Mutating a nanobody against an anti-sigma factor antagonist

The target is an anti-sigma factor antagonist from Bacteroidota, or possibly one domain of it. Every structure here, and every gain, loss or tie, is computed rather than measured.

Target sequence: MKVTITDHEDISVVEVSGDIDSKTAPEFEKNARLATDKSQKIAIDLTAVGFMSSAGLRVLLMVYRNIKGQNGKVVLVGVSEDIQDVMSTTGFINFFTIVDKLDEALVILKQD

Starting nanobody: EVQLVESGGGLVQAGGSLRLSCVASGIDANLDSIAWYRQPPGNERDWVATILTDNVKYADSVKGRFTVSRDNAKNTLYLQMNSLEPEDTATYYCWDLMGEIWGQGTLVTVSS

In silico complex, binder last:
């Protein structure tokens, strides 16, 4: 698993590639915390993520809590159908804005 | 391991009210990401409501009638059900998103 943070003006983009499981979720959390510490506008790009365990969903919960407490915005990008299905049947998906492409996320995050 | 136990179900007349409880116990038990589901007799489980941190989302069919609240000191999530209709008859379950754990269910019967 690999995590890259890139900045687009005041937006931080956290790009993840590979599986997010109990072994890799700590590195995902570390980088997500770095992004939420410096920006109130976060895109998490999961386009290259084929699998996410409950440990990964917990990191998304942490991001949601942190950003919500700052009155910020978080957008998820490229969430696979399998991951969306789990999120949908639990109502978890209703707490997140999910888009297919990073460009769409950047448009949403540039709005106040 | 997290365990969830529902209680508070029973027989109630249409227009009445019931409060269901979901008690979480075990290592790492918390109420930050719990969903309520219901299964009408002979049907599939339907999503009712989800709490994520301090934010609650409801299914359209229960919005305005059902309220989720939380008592962290007792590790208990409540589902207050008002203006009950016969269509609300179901076994009600709580579900922990993080642990993917179901409770055993509590039966609610609403008579006309």
């Amino acid at each position: 698993m690999k995590v890259t943070i890139t900045d687009h003006e005041d937006i931080s983009v956290v790009e993840v590639s590979g599986d997010i499981d109990s072994k890799t979720a700590p590195e995902f959390e570390k980088n997500a915390r770095l992004a939420t510490d410096k920006s109130q506008k976060i895109a998490i790009d999961l386009t290259a993520v084929g699998f996410m365990s409950s440990a990964g969903l917990r990191v998304l919960l942490m991001v949601y809590r942190n950003i919500k407490g700052q009155n910020g915005k978080v957008v998820l990008v490229g969430v696979s159908e399998d991951i969306q299905d789990v999120m949908s049947t639990t109502g978890f998906i209703n707490f997140f804005t999910i888009v297919d492409k990073l460009d769409e996320a950047l448009v949403i995050l540039k709005q106040d | 391991e997290v365990q969830l136990v529902e209680s508070g179900g029973g027989l109630v007349q249409a227009g009445g009210s019931l409060r269901l409880s979901c008690v979480a116990s075990g290592i790492d038990a918390n109420l930050d990401s719990i969903a309520w589901y219901r299964q009408p007799p002979g049907n599939e489980r339907d999503w009712v409501a989800t709490i994520l941190t301090d934010n609650v989302k409801y299914a359209d069919s229960v919005k305005g009638r059902f309220t989720v609240s939380r008592d962290n000191a007792k590790n208990t999530l409540y589902l207050q059900m008002n203006s009950l209709e016969p269509e609300d008859t179901a076994t009600y379950y709580c579900w922990d998103l993080m642990g993917e754990i179901w409770g055993q269910g509590t039966l609610v019967t609403v008579s006309s």

Numbering is sequential along each chain, not by an antibody scheme. The nanobody sits on a mostly helical surface. Its CDR2 loop covers target Leu61, Tyr64, Phe92 and Phe95, while CDR1 forms a salt bridge with target Arg65 and CDR3 reaches target Arg58. Framework residues Tyr37 and Trp47 lie against the target's Thr89 to Gly91 stretch. All mutations are in the nanobody, each round building on the best design so far.

Round 1. Asp32Trp replaces the CDR1 salt-bridge partner of target Arg65. In CDR2, Leu52Val, Thr53Asp and Lys57Thr change residues touching, respectively, the target's hydrophobic patch, its Arg65, and its Asn94 and Phe95. Predicted binding is stronger, and all four are kept. Asp53 takes over the salt bridge, Trp32 hydrogen-bonds to target Arg65 through its backbone, Val52 still covers the patch, and Thr57 hydrogen-bonds to target Asn94. Moving the charge may help, though no mutation is isolated.

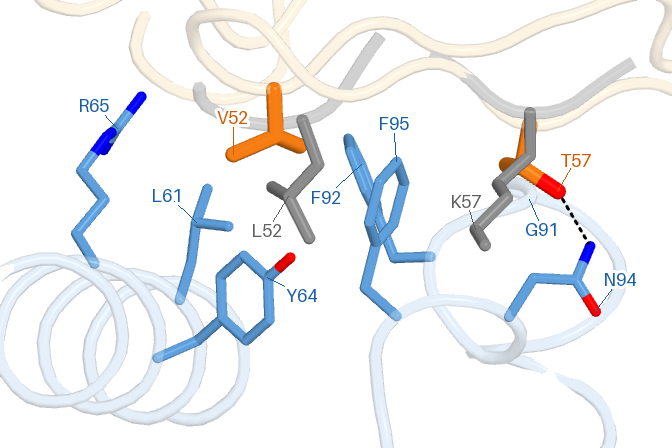
Leu52Val and Lys57Thr near target Leu61, Tyr64, Asn94 and Phe95, with old side chains gray, new ones orange and target residues blue. These views use one predicted model apiece and draw its polar contacts as dashes; the text counts only contacts that most of the models share.

Round 2. Leu31Arg alters a CDR1 contact with target Arg65. Thr50Arg replaces a CDR2 residue hydrogen-bonded to the target's Thr90 backbone, and Glu100Asp shortens a CDR3 residue bonded to target Ser54 and Arg58. The calculation strongly disfavors the set, which is dropped. No reliable pose emerges; arginine may be too long for Thr50's place.

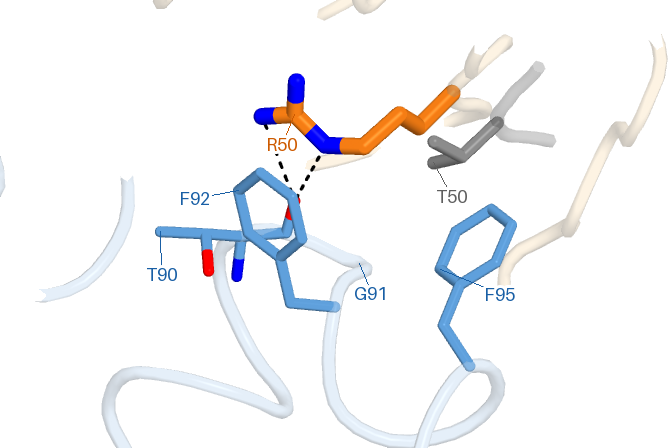
Thr50Arg beside target Thr90, Phe92 and Phe95.

Round 3. Ser33Asn enlarges a CDR1 residue grazing target Leu61, Arg65 and Phe92, Thr50Leu changes the partner of target Thr90, and Asp53Ile that of target Arg65. Computed binding falls sharply, and none is kept. The placement is uncertain, but leucine and isoleucine cannot supply the side-chain hydrogen bond and salt bridge.

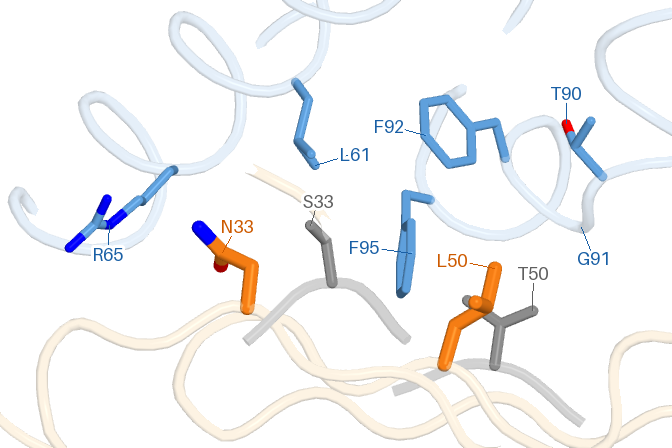
Thr50Leu and Ser33Asn among target Leu61, Arg65, Thr90 and Phe92.

Round 4. Ser33Gly, Thr50Ile and Asp53Glu revisit those three contacts, joined by Asn55Ile at a CDR2 residue resting on target Phe95. The combination is predicted to be highly deleterious and is discarded. It has no dependable pose. Isoleucine branches like threonine but lacks the hydroxyl, which may be what position 50 needs.

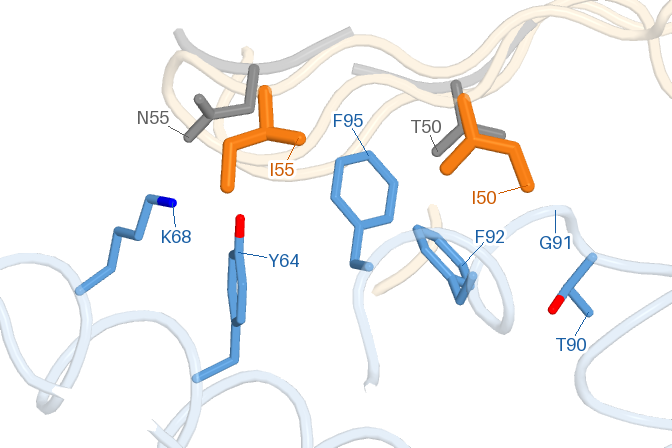
Thr50Ile and Asn55Ile, overlaid on the earlier design's pose, near target Tyr64, Thr90 and Phe95.

Round 5. Ser33Val and Val52Tyr enlarge residues facing target Leu61 and Phe92. Thr57Leu replaces the hydrogen-bond partner of target Asn94, and Glu100Tyr the salt-bridge partner of target Arg58. Predicted binding is much weaker, so the round 1 design stays. The complex is poorly defined; tyrosine could crowd the patch that valine fits.

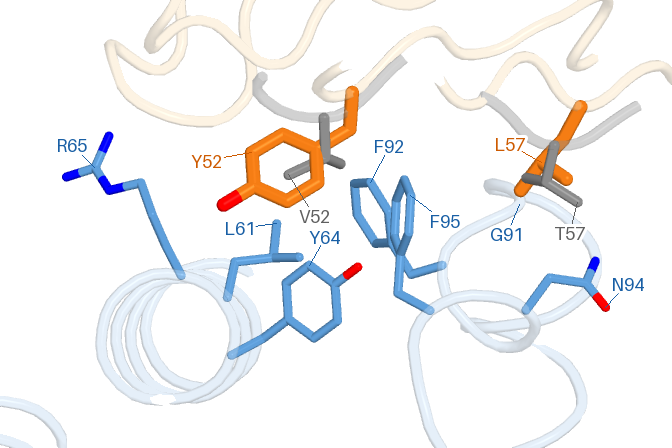
Val52Tyr and Thr57Leu by target Tyr64, Phe92, Asn94 and Phe95.

Round 6. Leu31Trp changes a residue that packs against target Arg65 and hydrogen-bonds to it through the backbone, while Glu100Leu changes the link to target Ser54 and Arg58. Computed binding goes down, and both are dropped. Trp31 still touches target Arg65, as Val52 now does, but the hydrogen bond is gone, and Leu100 only brushes target Ser54. Losing polar contacts at both sites may be the cost.

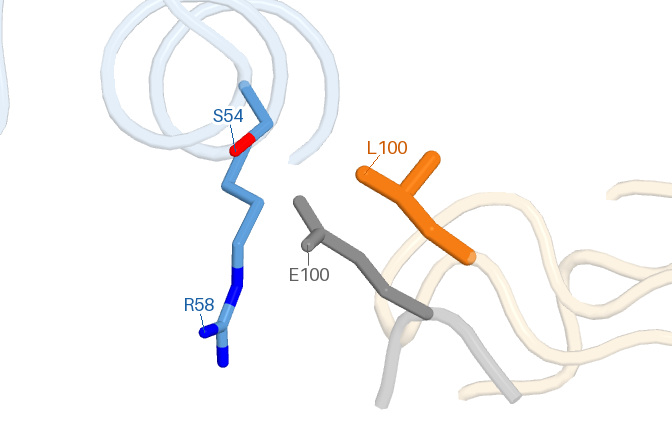
Glu100Leu beside target Ser54 and Arg58.

Round 7. Leu31Ser, Thr50Arg and Thr57Asp alter contacts with target Arg65, Thr90 and Asn94, respectively; Val56Lys changes a CDR2 residue with no stable contact. The set is heavily disfavored by the calculation and is left behind. No clear pose is found, as with every Thr50 replacement so far, which casts suspicion on that change without isolating it.

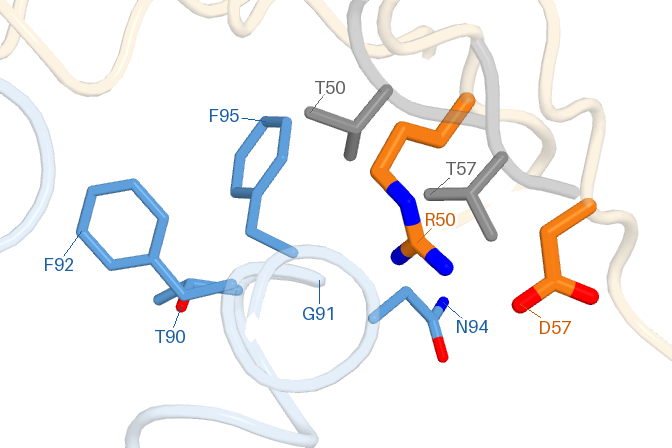
Thr50Arg and Thr57Asp near target Thr90, Asn94 and Phe95.

Round 8. Val52Ile adds a carbon over the hydrophobic patch, Asp53Pro replaces the partner of target Arg65, and Val56Arg changes a noncontacting residue. In CDR3, Leu97Glu alters a contact with target Arg58 and Phe92. Computed binding drops steeply, and nothing carries forward. The pose is unreliable; proline may distort CDR2, and glutamate would put charge against a phenyl ring.

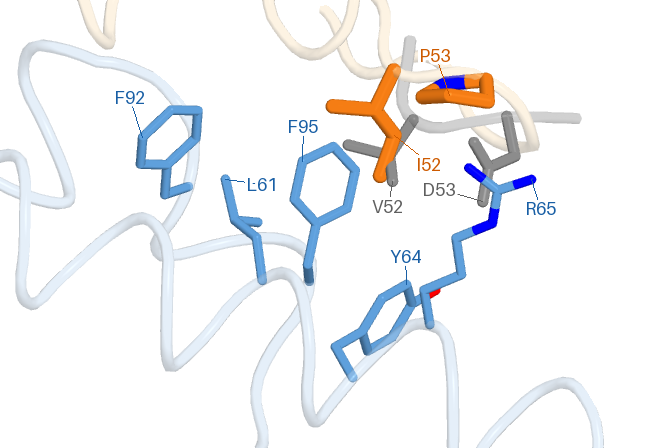
Val52Ile and Asp53Pro facing target Leu61, Tyr64, Arg65 and Phe92.

Round 9. Val52Ile returns over the patch, with two CDR3 mutations: Met98Tyr at a contact with target Arg58, and Glu100Gln at the link to target Ser54 and Arg58. The trio is predicted to be beneficial and becomes the best design so far. Ile52 keeps valine's partners, Tyr98 extends to target Leu61 and Met62, and Ser33 settles against target Leu61. Broader packing may outweigh the loss of Glu100's bonds and of Leu97's contact with target Phe92.

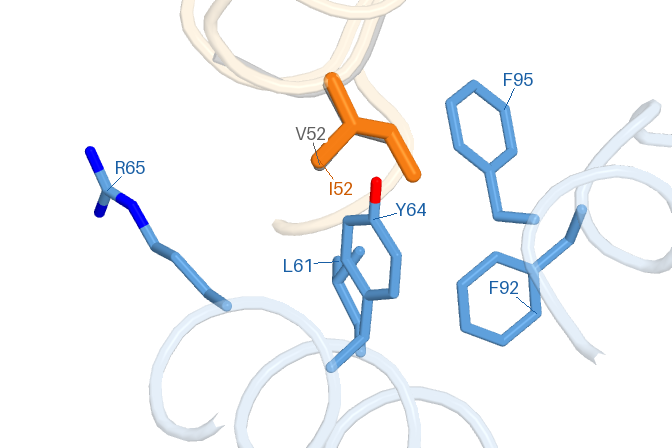
Val52Ile against target Leu61, Tyr64, Phe92 and Phe95.

Round 10. Trp32Leu shrinks a residue now lying on target Leu61, Met62 and Arg65. Ser33Thr adds a methyl near target Leu61, and Thr57Lys restores the original residue beside target Asn94 and Phe95. The predicted effect is neutral, so the round 9 design stays. Leu32 only grazes target Arg65, while Thr33 and Ile52 gain packing there and Lys57 keeps threonine's partners. The gains and losses may cancel.

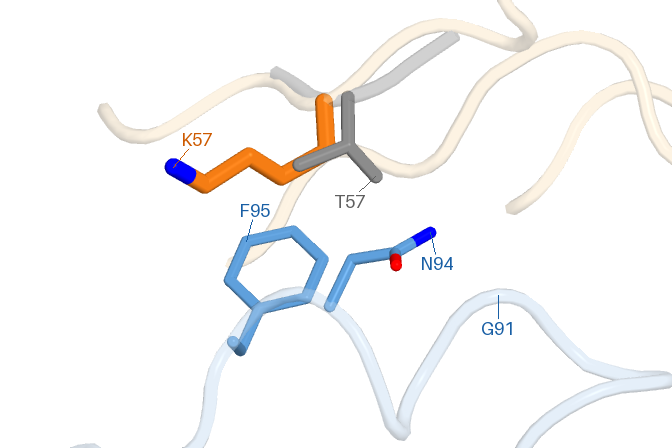
Thr57Lys next to target Asn94 and Phe95.

Round 11. Ser33Thr and Thr57Lys are tried again at the same contacts, with Asp28Gly in CDR1 and Gly99Arg in CDR3, where neither old residue steadily touches the target. The calculation favors this set, and all four are kept. Thr33 and Ile52 again reach target Arg65 and Leu97 regains target Phe92, though Trp32 loses packing on target Leu61 and Arg65. Gly28 and Arg99 make no steady contacts, so any contribution from them is unexplained.

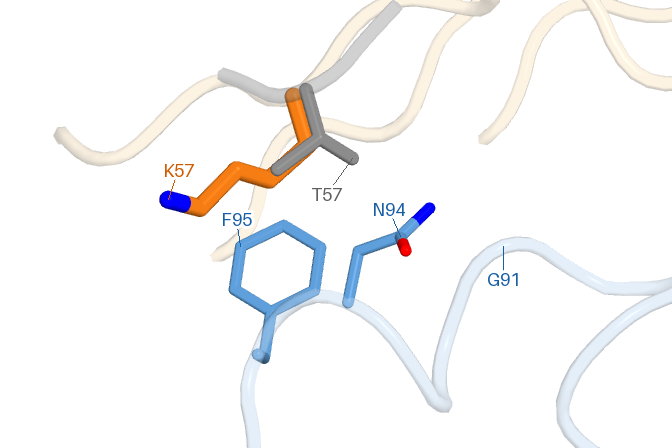
Thr57Lys with target Gly91, Asn94 and Phe95.

Round 12. Ala35Ser in CDR1 and Gln100Leu change light contacts with target Thr90 and Ser54, respectively. Asp53Glu lengthens the partner of target Arg65, and Tyr98Arg replaces a ring lying on target Arg58 and Leu61. Predicted binding is far weaker, and the set is dropped. No trustworthy pose results; Arg98 might be repelled by target Arg58.

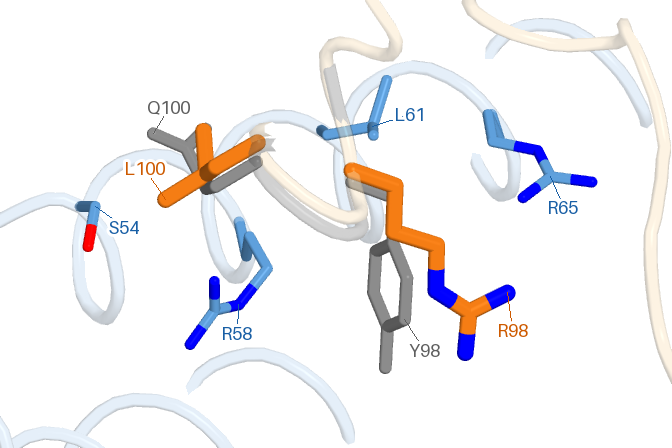
Tyr98Arg and Gln100Leu near target Ser54, Arg58 and Leu61.

Round 13. Trp32Ser trims a residue now just brushing target Arg65, and Ile52Asp places an acid over the patch. Lys57Arg alters the contact with target Asn94 and Phe95, and Leu97Ile that with target Leu61 and Phe92. These are predicted to be strongly deleterious together, and none is retained. The placement is unresolved, but burying aspartate among hydrophobic side chains is a plausible cause.

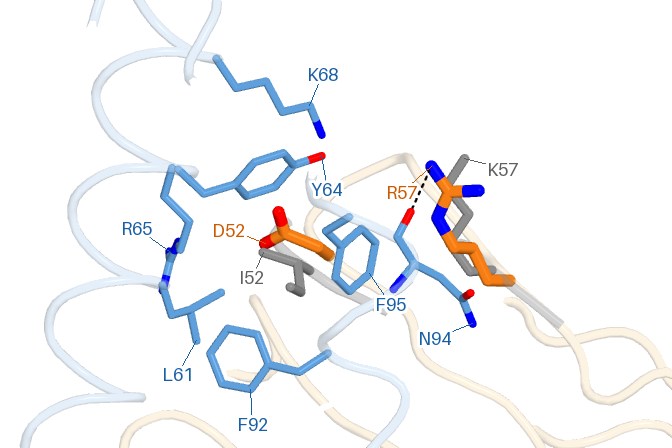
Ile52Asp and Lys57Arg by target Leu61, Tyr64, Asn94 and Phe95.

Round 14. Asp53Glu lengthens the acid paired with target Arg65, and Tyr98Trp enlarges the ring on target Arg58 and Leu61. Computed binding goes down a long way, leaving the round 11 design in place. Both new residues keep their partners, salt bridge included, and only Ile52's packing on target Arg65 disappears. The contacts do not explain so large a fall.

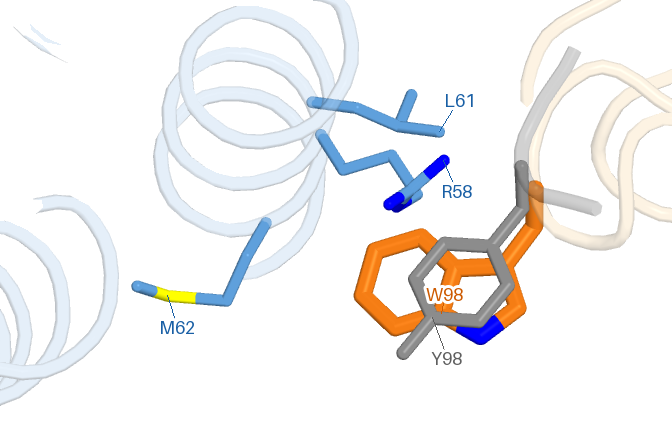
Tyr98Trp beside target Arg58, Leu61 and Met62.

Round 15. Ile52Trp puts a large ring over the patch, and Lys57Ser shortens the contact with target Asn94 and Phe95. Tyr98Ile and Gln100Arg alter residues by target Arg58 and Ser54, respectively. The calculation strongly disfavors the variant, which is set aside. It has no convincing pose; like tyrosine, tryptophan may be too bulky at position 52.

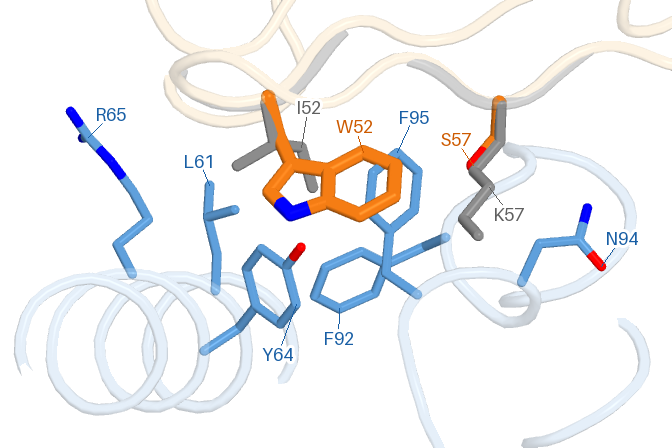
Ile52Trp and Lys57Ser, overlaid on the earlier design's pose, near target Tyr64, Phe92, Asn94 and Phe95.

Round 16. Leu97Met changes the contact with target Leu61 and Phe92, and Tyr98Gln replaces the ring on target Arg58 and Leu61. Predicted binding is stronger, and both are kept. Met97 holds leucine's partners, while Gln98 only skims target Arg58, Leu61 and Arg65. Flexible methionine may fit more comfortably, but the contacts show no obvious gain.

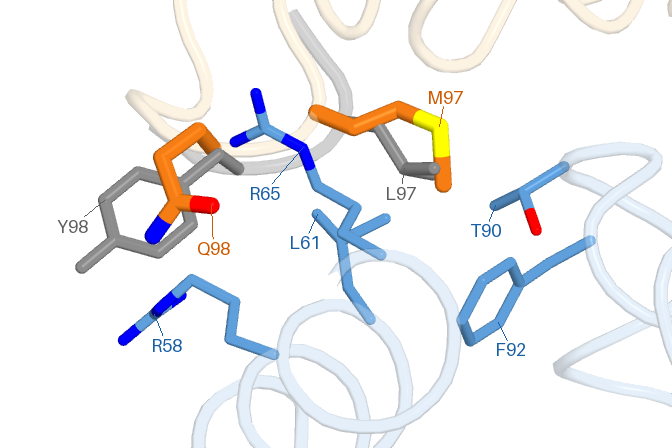
Leu97Met and Tyr98Gln among target Arg58, Leu61, Arg65 and Phe92.

The round 16 design is the best overall. Its predicted binding is far stronger than the starting design's, although its modelled interface is only moderately certain.

Final nanobody: EVQLVESGGGLVQAGGSLRLSCVASGIGANLWTIAWYRQPPGNERDWVATIIDDNVKYADSVKGRFTVSRDNAKNTLYLQMNSLEPEDTATYYCWDMQRQIWGQGTLVTVSS

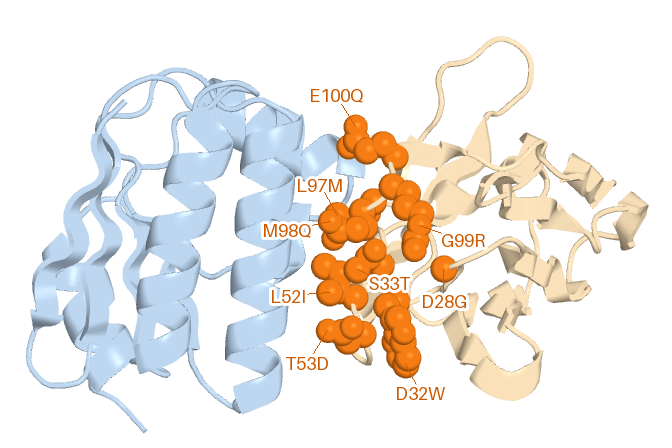
The final complex, with the target pale blue, the nanobody pale orange and side chains that differ from the start as orange spheres.

For this target, the predictions favor medium-sized aliphatic side chains on the patch formed by its Leu61, Tyr64, Phe92 and Phe95, as nanobody Ile52 and Met97 provide. Around it, they favor Asp53 pairing with target Arg65, a small residue such as Thr33 beside it, Asn55 hydrogen-bonding to target Tyr64, and lysine or threonine at 57 against target Asn94 and Phe95. Thr50, Tyr37 and Trp47 hydrogen-bond to the backbone of target Thr89 and Thr90, with Trp95 packing alongside. A salt bridge to target Arg58 appears dispensable.

The predictions argue against replacing Thr50 or Leu31, putting an aromatic ring or a charge at 52, and exchanging Asp53, even for glutamate. Because mutations always came in groups, these preferences are inferred from recurring patterns.